User: Which surface of the DUF6984 family protein from Campylobacter does this nanobody cover?
Target, possibly one domain of the protein: MRKIRPITTDELRLLNQILKNVYQLRKDRFFYVYEVVTLNDGGMGSFCFYYNNGVDPGKLEDKVYAIGEIEFFDIDNVGCLATLYAYNDNRVAELDIWKYDFSQLKQIPKYF
Starting nanobody: EVQLVESGGGLVQAGGSLRLSCVASGITVRDSALAWYRQPPGNERDWVATIYGDTIGYADSVKGRFTVSRDNAKNTLYLQMNSLEPEDTATYYCWDKGNHIWGQGTLVTVSS

In silico complex, binder last:
């Protein structure tokens, strides 16, 4: 079942840090919303953006491309890679978090 | 172009075993972060397992019953499924995290 929720302050901080890096390299504008759906990725913290158009986010056939990424360490010192994906119309689609040992994400950093 | 092709699904009795294959092209299985996901009928996709380098992670629901492996010479990812239960009935997909590419899926049905 899909659970639509507000983006958290920690998630928004991570998103904005990735976008800061994106805008250093690109002039394109990317658009996002504050409603998200957590992905069932084993607790690594990935989520999709919900645009309130009746379409389930994260469908297998959706074409997305990586626009930026950032590496960080979880509080257990395991490395993580966060990758931001967008659709071809520059709507932000998904923030994917890969914790390198595949354990659950404990905390998004307060500082980058 | 990255392509992933799953095979090996079928109908099996509870307690049985199956091995799924995911043949990759356009990537090198050895160097890629690859995952198995499954989608039970009428439900959301669930993470099953991920392999990258020497690290493998499993969902709690499959630990001890499922094993991920790869054959780098055949550029193929495997999922060995033992002690199958009716709750394992799903379409199984392999996924390339780096390119955000899914295979077409292979159906596994476990009858009681």
């Amino acid at each position: 079942m899909r659970k639509i929720r507000p983006i958290t302050t920690d998630e928004l901080r991570l998103l904005n840090q990735i976008l800061k890096n994106v805008y250093q390299l690109r002039k394109d504008r990317f658009f996002y919303v504050y409603e998200v759906v957590t992905l069932n990725d084993g607790g690594m913290g990935s989520f999709c953006f919900y645009y309130n158009n009746g379409v389930d986010p994260g469908k297998l056939e959706d074409k997305v491309y990586a626009i930026g990424e950032i590496e960080f360490f979880d509080i257990d010192n395991v490395g993580c890679l966060a990758t931001l994906y967008a659709y071809n119309d520059n709507r932000v689609a998904e923030l994917d978090i890969w914790k390198y040992d595949f354990s659950q994400l404990k905390q998004i950093p307060k500082y980058f | 172009e990255v392509q992933l092709v799953e095979s090996g699904g079928g109908l099996v009795q509870a307690g049985g075993s199956l091995r799924l294959s995911c043949v990759a092209s356009g990537i090198t299985v050895r160097d890629s972060a690859l995952a198995w996901y499954r989608q039970p009928p009428g439900n959301e996709r669930d993470w099953v397992a991920t392999i990258y380098g020497d690290t493998i992670g499993y969902a709690d629901s499959v630990k001890g019953r499922f094993t991920v492996s790869r054959d780098n010479a055949k550029n193929t990812l495997y999922l060995q499924m033992n002690s199958l239960e009716p709750e394992d009935t799903a379409t199984y997909y392999c996924w390339d995290k780096g390119n955000h590419i899914w295979g077409q899926g292979t159906l596994v049905t476990v009858s009681s």

Advisor: It covers a strand face carrying the target's Tyr85, Glu94, Asp96 and Trp98, plus loops around Asn40 and Phe102. Numbering is sequential along each chain, without an antibody scheme. All structures and binding outcomes here are computed, not measured.

User: What does K97P do?

Advisor: The binder's Lys97, in CDR3, forms a salt bridge with the target's Asp96, lies against Trp98 and has a backbone hydrogen bond with Tyr85. Predicted affinity is far lower, and the mutant has no reliable pose. Proline removes the charge and constrains the backbone, and either could matter.

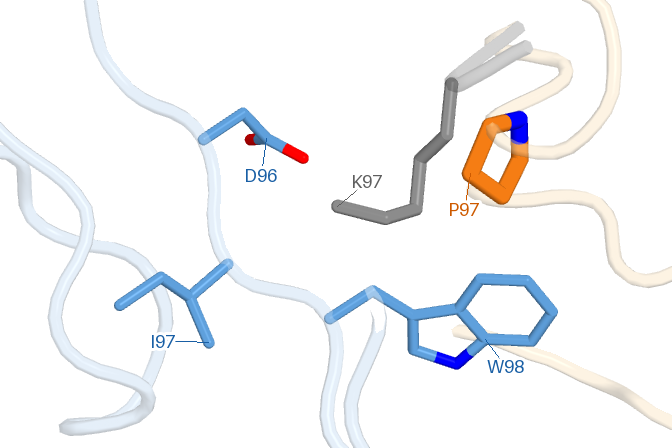
K97P beside the target's Asp96 and Trp98, with the old side chain gray, the new one orange and target residues blue. Here and below, any dashes link polar atoms that lie close in one sampled model; the text counts only contacts that most of the models share.

User: And R30S?

Advisor: Arg30, in CDR1, makes no lasting contact with the target. Predicted affinity is essentially unchanged. Serine makes none either, which probably explains the tolerance.

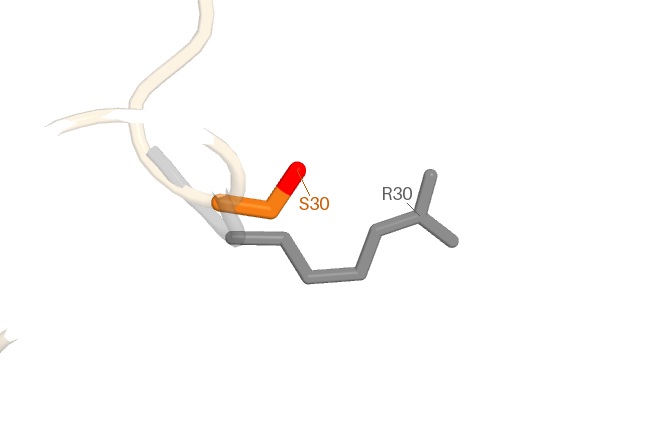
R30S, with no target residue near enough to draw.

User: What about A33L+Y52H?

Advisor: Ala33 in CDR1 and Tyr52 in CDR2 both rest on the target's Trp98. The pair leaves predicted affinity about level. Both replacements still touch Trp98, and the binder's Glu44 gains a salt bridge with Arg2. The mutations could be neutral or could offset each other.

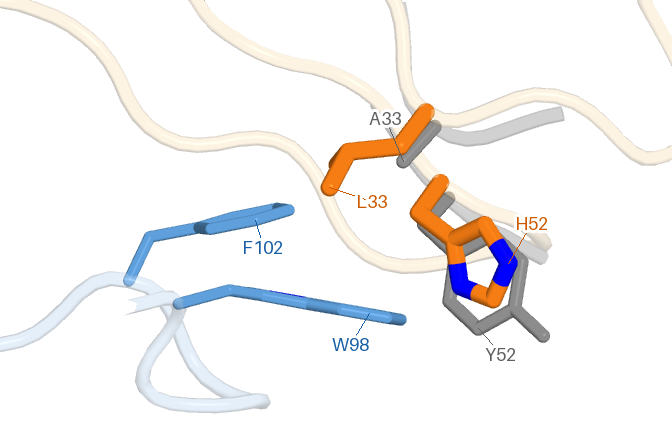
A33L+Y52H near the target's Trp98 and Phe102.

User: How does G57Y fare?

Advisor: Gly57, in CDR2, only grazes the target's Phe102. Predicted affinity falls steeply, and no dependable complex emerges. There may be no room for a ring here.

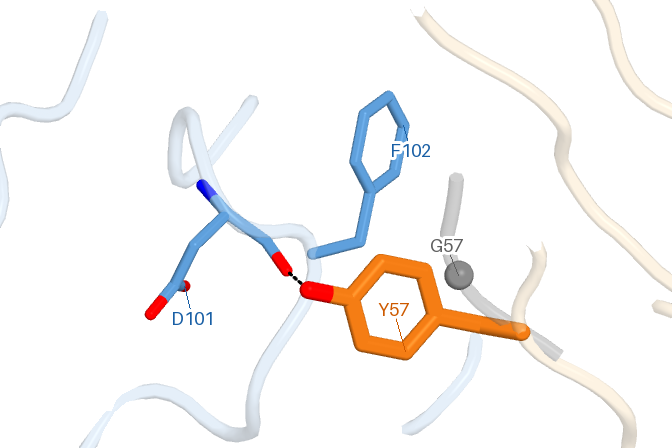
G57Y near the target's Asp101 and Phe102.

User: What happens with A33I?

Advisor: Ala33 offers the target's Trp98 just a methyl group. Predicted affinity is higher, so this mutant becomes the parent. Isoleucine keeps the contact and probably covers more of the indole ring. Elsewhere, the binder's Lys97 gains a hydrogen bond to Thr83, its Trp47 reaches Met44, and its Glu44 trades a hydrogen bond to Arg2's backbone for a salt bridge.

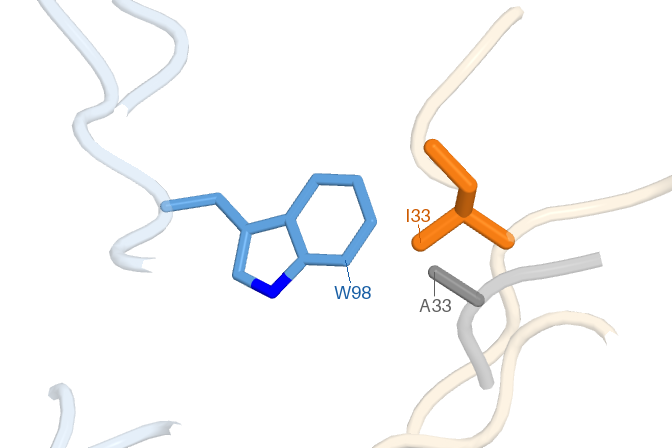
A33I beside the target's Trp98.

User: And I33Y+N99Q?

Advisor: Ile33 sits on the target's Trp98, while Asn99 in CDR3 brushes Val64. Together they give much higher predicted affinity, and both are carried forward. Tyr33 stays on Trp98, Gln99 makes a backbone hydrogen bond with the target's Lys63, and the binder's Ile101 settles against that lysine. Aromatic packing and a better seated CDR3 are both plausible causes, but their shares cannot be separated.

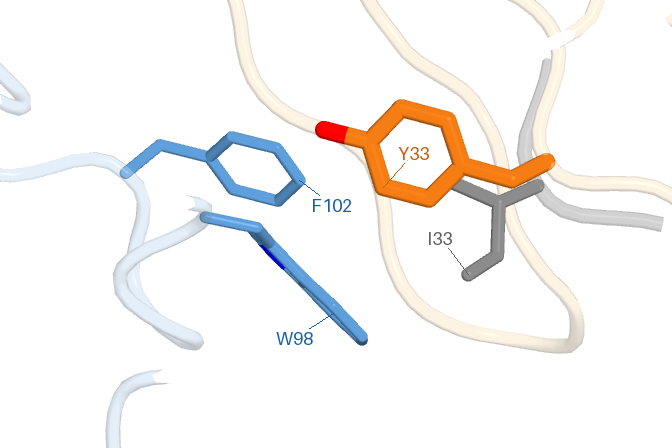
The I33Y mutation beside the target's Trp98 and Phe102.

User: What does K97H+H100R do?

Advisor: In this parent, Lys97 bonds with the target's Asp96, Thr83 and Tyr85. His100, also in CDR3, nestles against Val64, Tyr85 and Glu94, hydrogen bonding to the last. The mutant has far lower predicted affinity. His97 keeps only a hydrogen bond to Asp96. Arg100 forms a salt bridge with Glu94 but leaves Tyr85, and the framework residues Glu44 and Trp47 lose hydrogen bonds to the target's Asn40. The new charge pair apparently cannot make up for these losses.

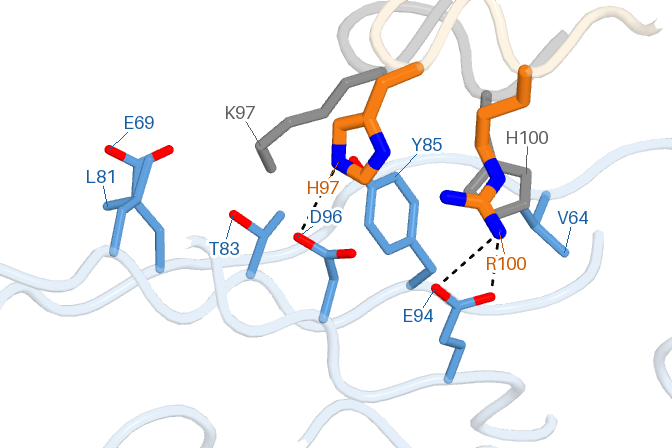
K97H+H100R among the target's Thr83, Tyr85, Glu94 and Asp96.

User: And K97L+H100K?

Advisor: These replace the same two residues, which hold the target's Asp96, Glu94 and their neighbors. Predicted affinity is much lower, with no credible pose. A positive charge at 100 may be no substitute for one at 97, though either mutation could be responsible.

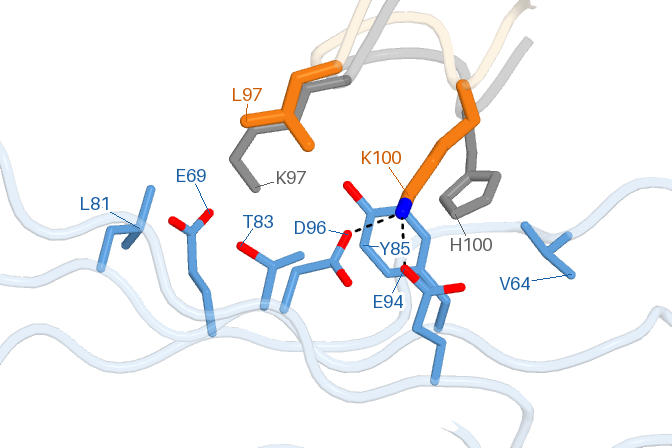
K97L+H100K among the target's Tyr85, Glu94 and Asp96.

User: What about Y33K?

Advisor: Tyr33 lies against the target's Trp98. With lysine there, predicted affinity drops sharply. Lys33 still touches Trp98, but the binder's Gln99 and Ile101 lose their hold on Lys63. A flexible, charged chain probably suits the indole less well than a ring does.

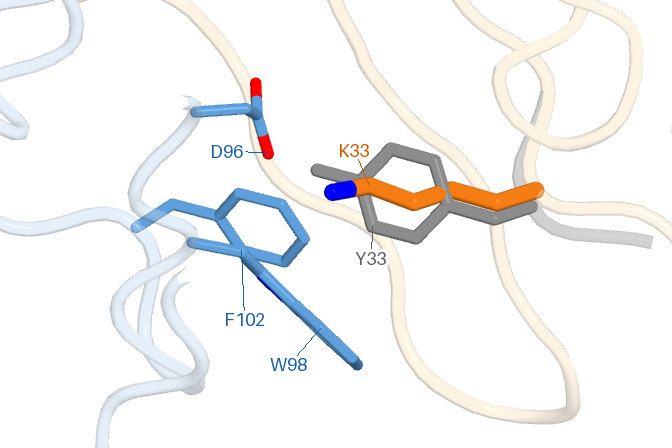
Y33K near the target's Asp96, Trp98 and Phe102.

User: How does G57N do?

Advisor: Gly57 still only skims the target's Phe102. Far lower predicted affinity results, without a trustworthy pose. Since asparagine and tyrosine fare alike, the site may need glycine's small size or backbone freedom.

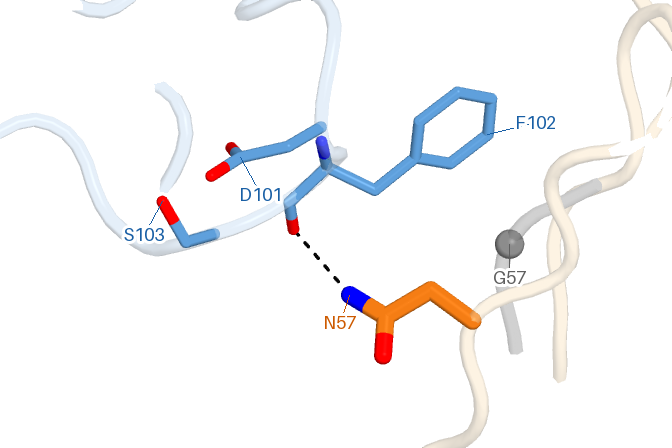
G57N near the target's Asp101, Phe102 and Ser103.

User: What happens with T50L?

Advisor: Thr50, in CDR2, presses against the target's Phe102. Predicted affinity is much lower, and the model finds no convincing placement. Leucine's shape may fit poorly here, but there are no contacts to confirm that.

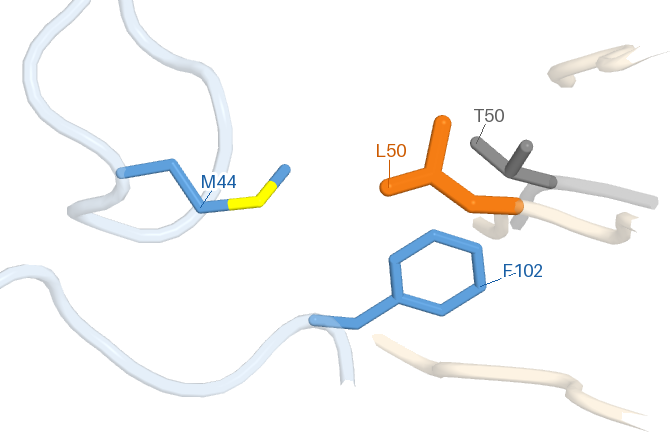
T50L near the target's Met44 and Phe102.

User: And Y33A+K97Q?

Advisor: Tyr33 contacts the target's Trp98, and Lys97 ties together Asp96, Thr83 and Tyr85. Predicted affinity ends up far below the parent's, and the pose is unresolved. Losing the ring, the charge or both could account for it.

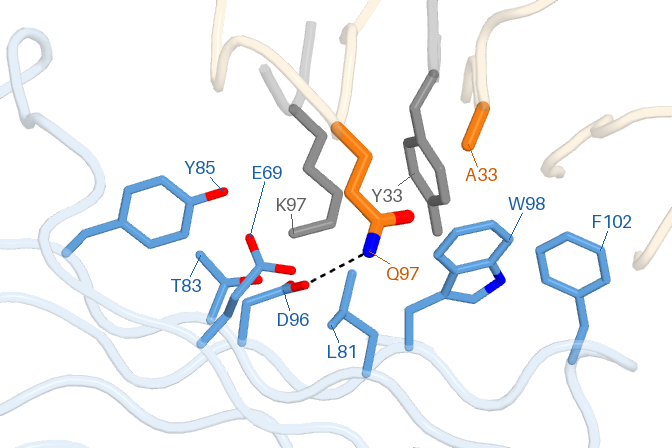
Y33A+K97Q near the target's Tyr85, Asp96 and Trp98.

User: What does T50I do?

Advisor: It replaces the threonine touching the target's Phe102. Predicted affinity is far lower. Ile50 keeps that contact, and the binder's Tyr33 gains one with Phe102 while Trp47 loses its own. These shifts do not explain so large a drop.

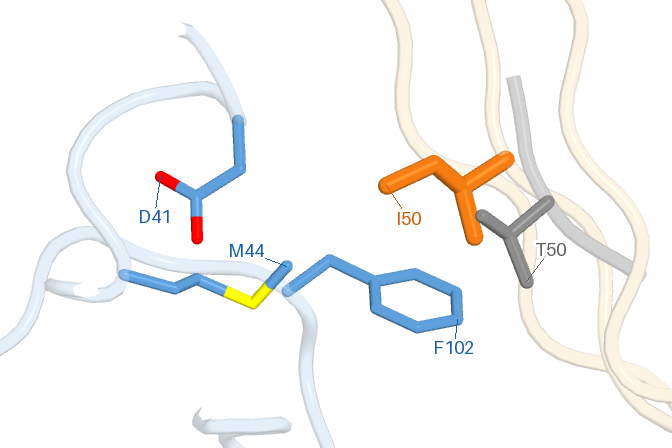
T50I near the target's Asp41, Met44 and Phe102.

User: And T50F?

Advisor: The parent again has Thr50 against the target's Phe102. Predicted affinity holds about steady, and the threonine stays. Phe50 reaches Asp41 and Met44 as well as Phe102, while the binder's Asp46 loses its hydrogen bond to Asn40 and Trp47 leaves Phe102. Gains and losses may cancel. Size alone cannot explain the leucine and isoleucine results, so a flat ring perhaps fits where branched hydrocarbon chains do not.

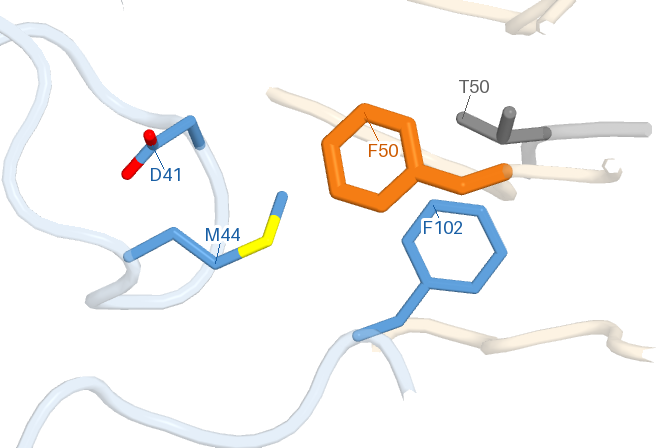
T50F near the target's Asp41, Met44 and Phe102.

User: What about T55Y?

Advisor: Thr55, in CDR2, also touches the target's Phe102. Predicted affinity comes out higher, making this the new parent. Tyr55 spans Trp98, Tyr100 and Phe102, and the binder's Lys97 gains a salt bridge with Glu69. One ring meeting three aromatic residues likely buries more nonpolar surface than threonine can.

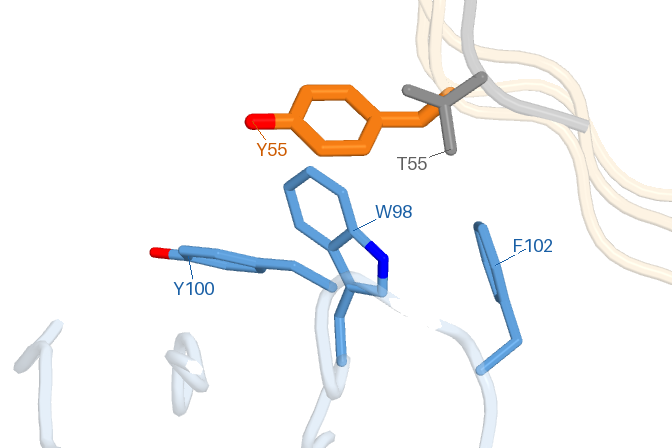
T55Y against the target's Trp98, Tyr100 and Phe102.

User: How does T50F+Y55W fare?

Advisor: Thr50 and Tyr55 share the target's Phe102, and Tyr55 also covers Trp98 and Tyr100. This combination has much lower predicted affinity and no well-defined pose. T50F is neutral in the earlier parent, so tryptophan may be too bulky, or two enlarged side chains may crowd each other.

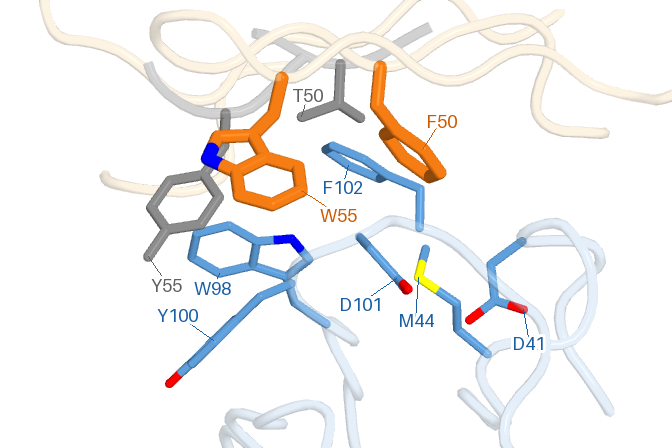
T50F+Y55W near the target's Met44, Trp98, Tyr100 and Phe102.

User: And K97L alone?

Advisor: Lys97 now has a salt bridge with the target's Glu69, a hydrogen bond to Thr83 and a backbone hydrogen bond with Tyr85. Predicted affinity is far lower, with no reliable pose. Leucine can keep ordinary backbone bonding, so the likely cause is losing the long, charged side chain in an acidic patch.

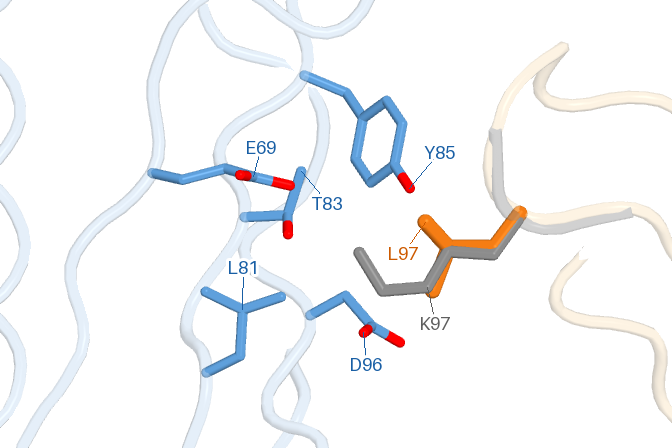
K97L laid onto the parent's pose, near the target's Glu69, Thr83, Tyr85 and Asp96.

User: Which design is best overall?

Advisor: The one carrying A33Y+T55Y+N99Q, whose predicted affinity is far higher than the starting nanobody's and whose modelled interface is confident.
Final nanobody: EVQLVESGGGLVQAGGSLRLSCVASGITVRDSYLAWYRQPPGNERDWVATIYGDYIGYADSVKGRFTVSRDNAKNTLYLQMNSLEPEDTATYYCWDKGQHIWGQGTLVTVSS

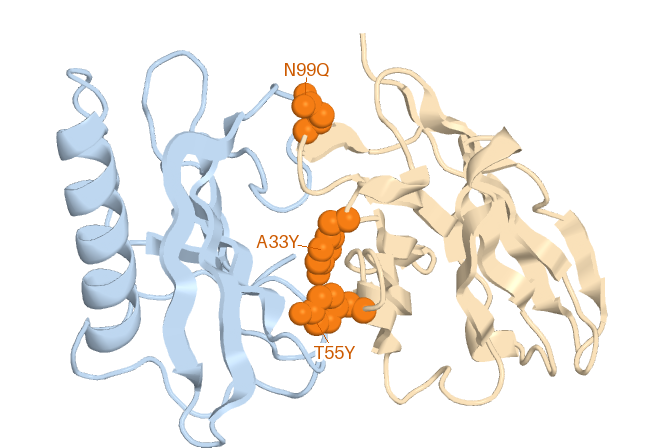
The final complex, with the target pale blue, the binder pale orange and the side chains that differ from the start as orange spheres.

User: What does this target want from a binder?

Advisor: The predictions favor aromatic cover for the target's Trp98, Tyr100 and Phe102, supplied by the binder's Tyr33, Tyr52 and Tyr55, with Thr50 alongside. They also favor lysine at 97, facing the target's Glu69, Thr83 and Asp96. The binder's His100 holds Tyr85 and Glu94, and Gln99 and Ile101 meet Lys63, though none of these three is varied alone. Framework residues Glu44, Asp46 and Trp47 hydrogen bond to the target's Asn40.

The predictions argue against replacing the binder's Lys97 or Gly57, and against lysine at 33, leucine or isoleucine at 50, and Phe50 combined with Trp55.